User: The target is a bacterial protein containing a transketolase C-terminal domain: MTEGPVPEEEYVIDFGKGDVKRAGKDVTLIAWGGMVAKSLAVADDLARENIDVEVVDPRTLVPLDRDLLIESVKKTEHVVIAQEAVRRGGVASDLASIIQEEAFDYLDAPIQIVAGKNTPIPYNKSLESSCIPQEEDIAAGVKRAVYADQPVEDLS
The starting binder is a 94-residue minibinder: GEEEAEKAKEELKKLALEVFNLPAEEARKKNLEFLKKYEKFLTKEQKKEALEKVEEALKNPEFQEVLKQEFIFYMKRIIFKLLKMYEEKAEKNR
Where do they meet?

Reply: Binder helices 1 and 4 lie against a helical stretch of the target, A96 to Y106, and the loop from L107 to P110. The target's R87 and Q112 are also within reach. All structures and affinity changes here are computed predictions, with nothing measured at the bench.

User: The first step mutates binder helix 4, V to T at position 66 and Q to M at position 69. V66 touches the target's Q112, while Q69 hydrogen-bonds to Q100 and contacts P110. What happens?

Reply: Predicted affinity rises, and this becomes the parent, the best design so far and the base for further mutations. T66 hydrogen-bonds to the target's Q112 and reaches P110. M69 stays against P110 but gives up the Q100 bond. Threonine offers a hydroxyl at about valine's size, and methionine suits a nonpolar proline ring, so either could be helping.

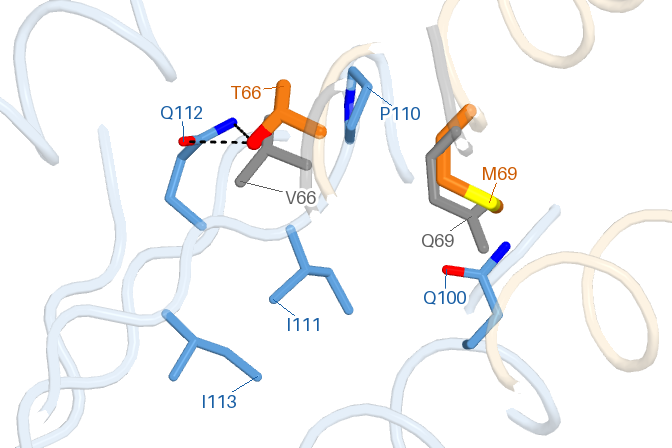
V66T and Q69M near the target's Q100, P110 and Q112, with old side chains gray, new ones orange and target residues blue. Here and below, any dashes link polar atoms that lie close in one sampled model; some don't hold up in repeat predictions, and the text doesn't count them.

User: Next is F to W at position 73 with K to W at position 81. F73 lies along the target's L107 to P110, and K81 touches L155.

Reply: Predicted affinity falls, so the parent stays. W73 reaches the target's Q100 and F104 and bonds to the A109 backbone, but W81 finds no lasting partner and the binder's T66 loses its Q112 bond. The larger ring may shift helix 4.

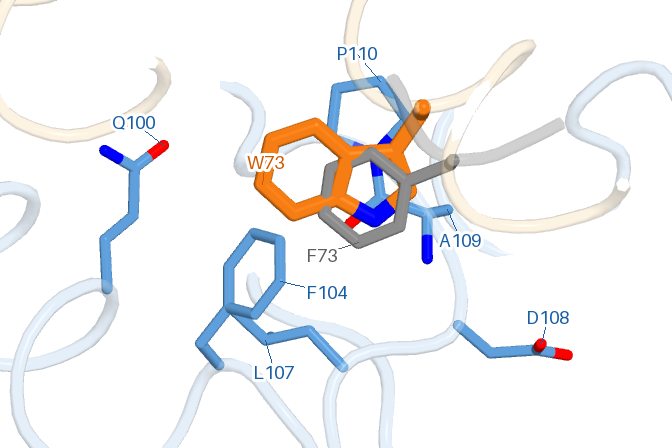
F73W beside the target's Q100, F104 and L107 to P110.

User: What about E to P at position 70 and F to I at position 80? In the parent, E70 rests against the target's P110 and F80 against D105.

Reply: Predicted affinity falls sharply. P70 only grazes P110, I80 has no stable contact, and the salt bridge from the binder's K9 to the target's D105 disappears. Proline lacks the backbone NH that a helix needs, so it may distort helix 4.

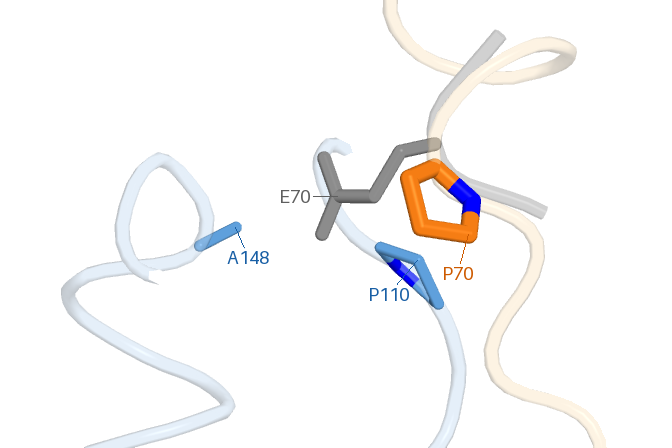
E70P near the target's P110 and A148.

User: Now K to I at position 76 and K to L at position 81. K76 hydrogen-bonds to the target backbone at F104, D105 and L107, and K81 meets L155.

Reply: There is a steep fall in predicted affinity, with no reliable binding pose. Lysine's ammonium group suits the backbone carbonyls exposed where a helix ends. Isoleucine cannot supply those bonds, a plausible cause, though position 81 changes too.

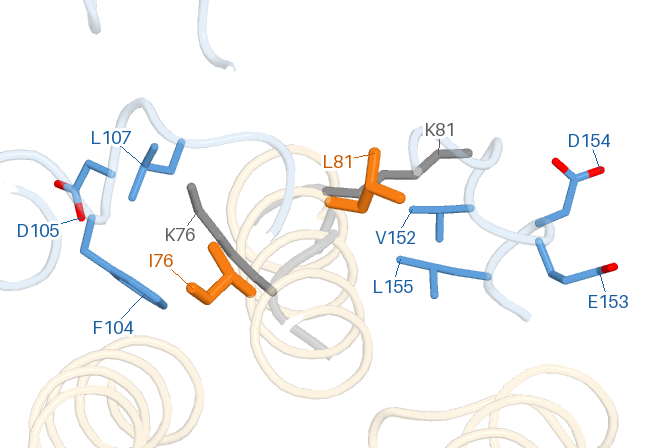
K76I and K81L laid onto the parent's pose, near the target's F104, D105, L107 and L155.

User: And I to K at position 72, with K to Y at position 81? I72 leans on the target's F104, and K81 on L155.

Reply: Predicted affinity again falls a long way, and the binder cannot be placed with confidence. A charge may be costly in the greasy surroundings of F104, but its effect cannot be separated from the tyrosine's.

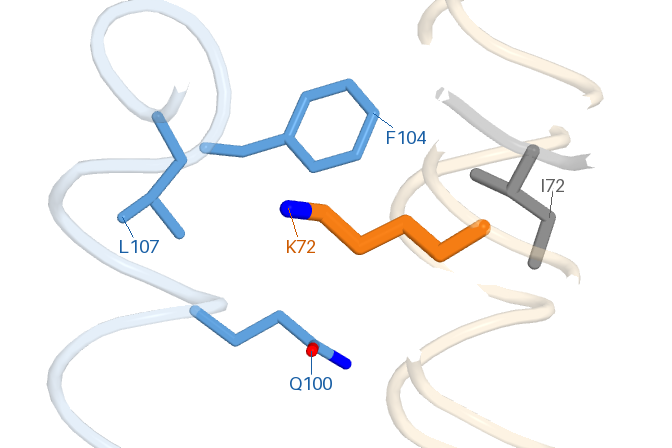
I72K beside the target's Q100, F104 and L107.

User: This step has L to N at position 17 and R to Y at position 77. L17, in helix 1, touches the target's Q100 and E101. R77 bonds to the D108 backbone, forms salt bridges with D108 and D149, and contacts V152.

Reply: Predicted affinity is about level, and the parent is kept. N17 hydrogen-bonds to the target's Q100, E101 and the S97 backbone, while Y77 makes no consistent contact. The amide's gains may offset the arginine's loss, or neither may matter much.

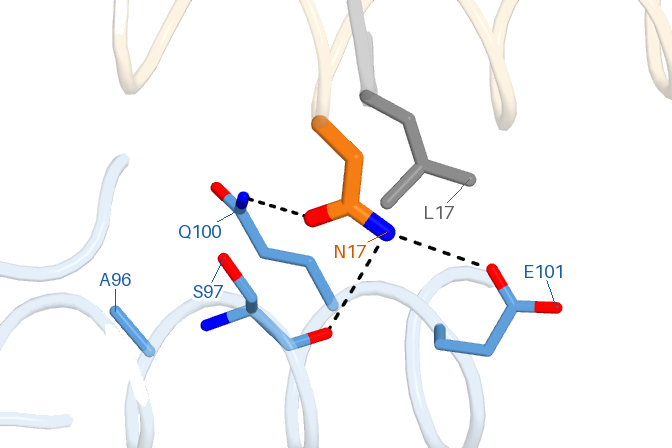
L17N among the target's A96, S97, Q100 and E101.

User: Suppose we take L to F at position 17 and K to R at position 76, changing the leucine by the target's Q100 and E101 and the lysine bonded to its backbone.

Reply: The pair brings a large fall in predicted affinity. F17 merely brushes the target's S97 and E101. R76 keeps the backbone bonds and adds a salt bridge to D108, though it stops packing against D105. Bulk at either position could spoil the fit, and the contacts do not settle which.

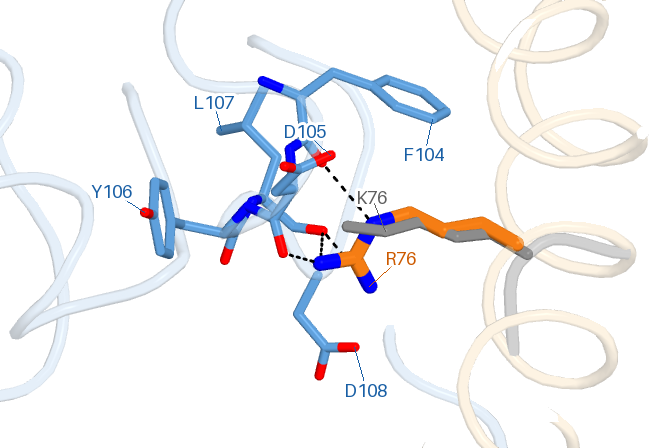
K76R beside the target's F104 to D108.

User: How do L to I at position 17 and F to A at position 20 fare? L17 contacts the target's Q100 and E101, and F20 covers A96.

Reply: Predicted affinity falls. I17 retains only the target's E101, and A20 hardly reaches Q100. Alanine is probably too short to cover this face of the target helix.

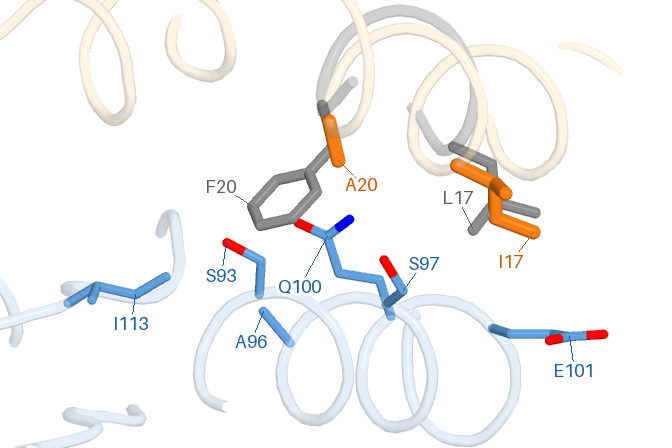
L17I and F20A facing the target's A96, S97, Q100 and E101.

User: Then M to F at position 69 and E to D at position 70, where both old residues touch the target's P110.

Reply: Here predicted affinity falls too. F69 still contacts P110, but the shorter D70 scarcely does, and the binder's T66 loses both P110 and Q112. A rigid ring beside a shortened side chain may fit around the proline less well.

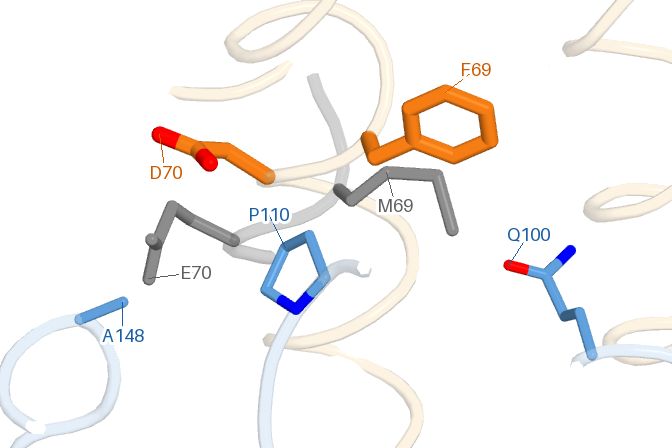
M69F and E70D near the target's Q100, P110 and A148.

User: What of R to T at position 77 and K to D at position 81? R77 engages the target's D108, D149 and V152, and K81 touches L155.

Reply: The result is a fall in predicted affinity, and neither new residue holds on to the target. Removing two positive charges and adding a negative one may be unfavorable near this acidic patch. The earlier tyrosine variant loses R77 at no net cost, so that loss alone may not explain it.

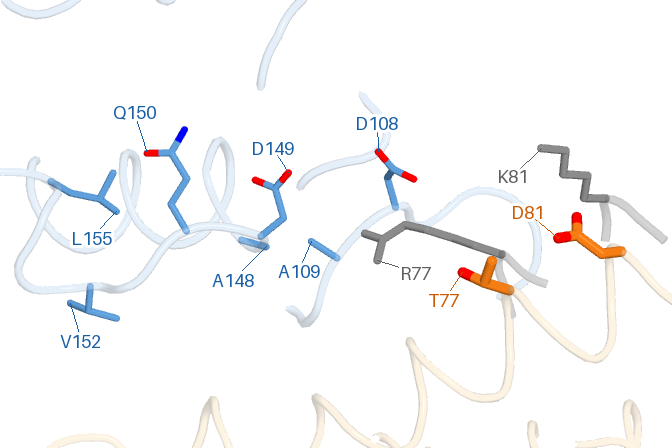
R77T and K81D near the target's D108, D149, V152 and L155.

User: Consider K to H at position 13 and F to D at position 73. K13 lies against the target's F104, and F73 spans L107 to P110.

Reply: Predicted affinity falls heavily. H13 adds bonds to the target backbone at Q100 and E101, but D73 keeps only P110, and the binder's K76 loses its bond to D105. A small acid seems a poor substitute for a ring covering a largely nonpolar loop, especially near the target's D108.

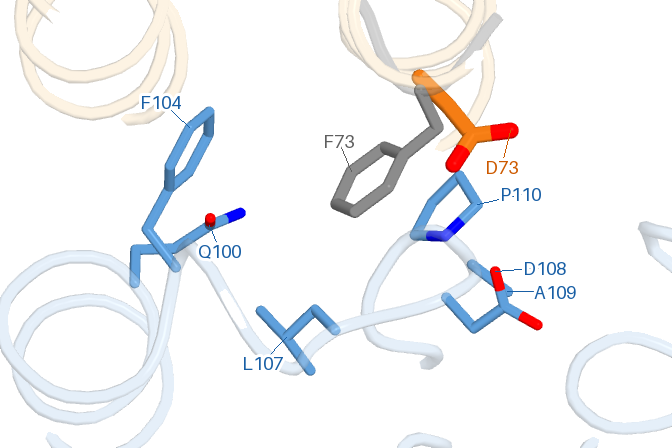
F73D beside the target's F104 and L107 to P110.

User: Next come F to Y at position 20 and F to Y at position 63. F20 touches the target's A96, and F63, in a binder loop, touches R144.

Reply: With these, predicted affinity falls. Y20 contacts A96 and S97, while Y63 nearly loses R144. Neither hydroxyl gains a hydrogen bond to the target, which might otherwise repay the cost of shedding water.

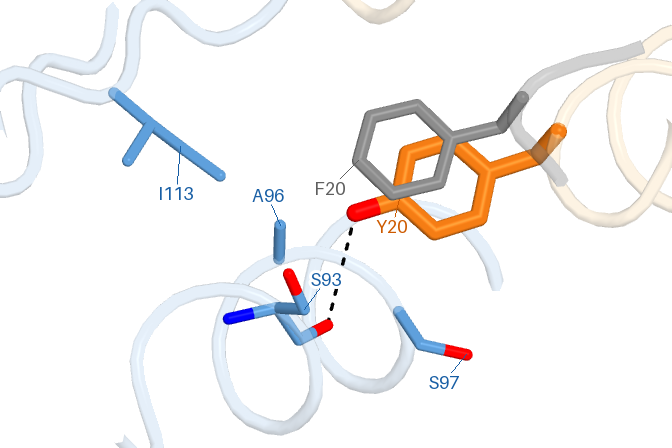
F20Y near the target's S93, A96, S97 and I113.

User: And F to M at position 20 with F to M at position 41? F20 sits on the target's A96, while F41, in helix 2, only skims L155.

Reply: Predicted affinity rises, making this the new parent. M20 spreads over the target's A96, S97 and Q100, and the binder's F80 now reaches F104, although I72 leaves it. A long, flexible side chain may follow this surface better than a ring or alanine. M41 has no lasting target contact but could act through the fold.

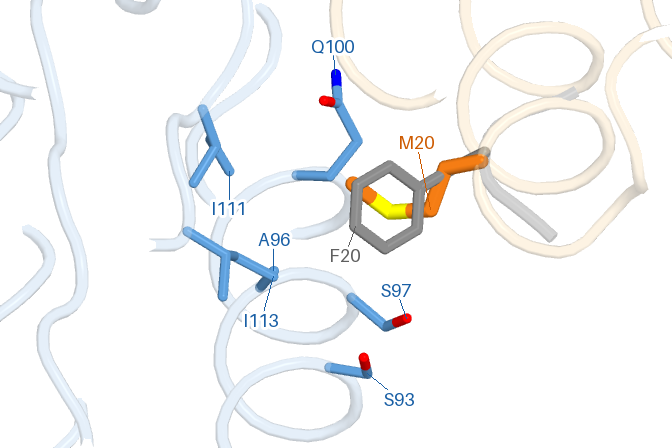
F20M against the target's A96, S97 and Q100.

User: On that parent, take E to T at position 70 and K to V at position 76. E70 touches the target's P110, and K76 bonds to the backbone at F104, D105 and L107.

Reply: Predicted affinity falls steeply, and no dependable pose emerges. Valine, like isoleucine, cannot make lysine's hydrogen bonds. Both new residues are also branched next to the backbone, which helices disfavor.

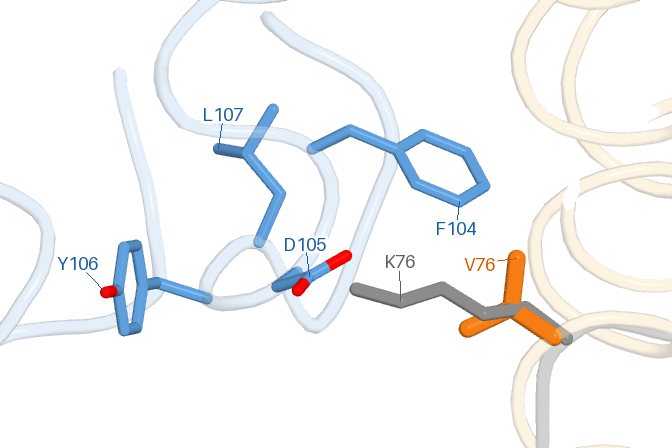
K76V laid onto the parent's pose, beside the target's F104 to L107.

User: What about E to K at position 6 and K to R at position 13? E6 has no regular target contact, and K13 rests on the target's F104.

Reply: Predicted affinity rises, and both mutations are kept. R13 still lies against F104 and K6 remains free of the target, so the contacts do not explain the gain. Extra positive charge may suit the acidic site.

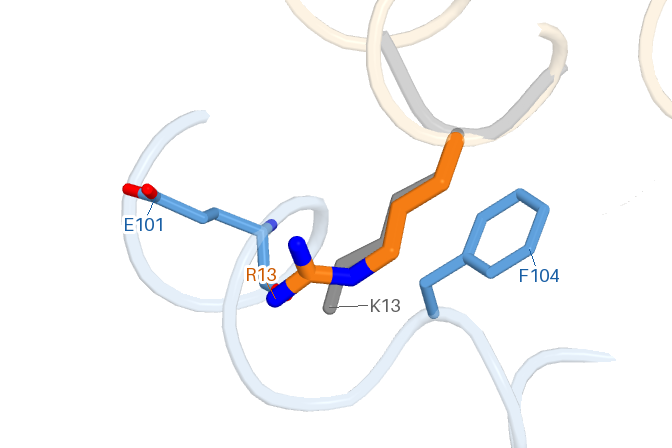
K13R beside the target's E101 and F104.

User: Which design is best overall?

Reply: The one from that last step: GEEEAKKAKEELRKLALEVMNLPAEEARKKNLEFLKKYEKMLTKEQKKEALEKVEEALKNPEFQETLKMEFIFYMKRIIFKLLKMYEEKAEKNR
It carries the mutations at positions 6, 13, 20, 41, 66 and 69. Its predicted affinity is far above the start's, and its interface is modelled with confidence.

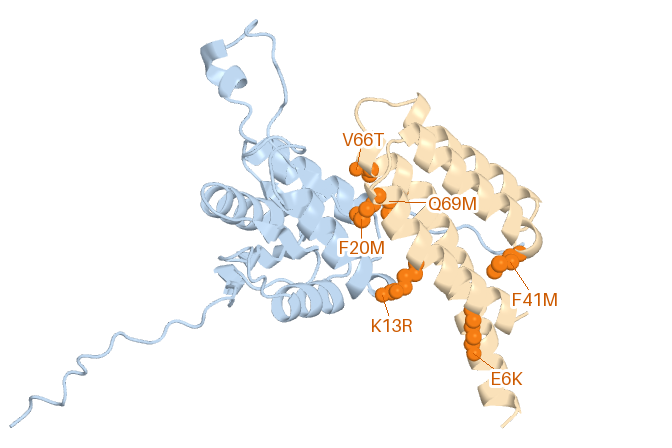
The final complex, with the target pale blue, the binder pale orange and side chains that differ from the start as orange spheres.

User: So what does this target want from a binder?

Reply: Every step pairs two mutations, so preferences at single positions are inferences. The predictions favor surrounding the target's F104 with the binder's L12, R13, A16, K76 and F80, with K9 forming a salt bridge to D105. They favor lysine at binder position 76, bonded to the backbone where the target helix ends, and phenylalanine at 73 across the following loop. M69 and E70 lie against the target's P110, and a small hydroxyl side chain at 66 bonds to Q112. Methionine at 20 suits the target's A96, S97 and Q100, while 17 appears to accept leucine or asparagine.

The predictions argue against replacing K76, even with arginine, and against charge at 72 or 73, proline in helix 4, larger rings at 69 or 73, and alanine or tyrosine at 20. Every variant replacing K81 also loses predicted affinity, so the positive charge at that end of helix 4 looks worth keeping.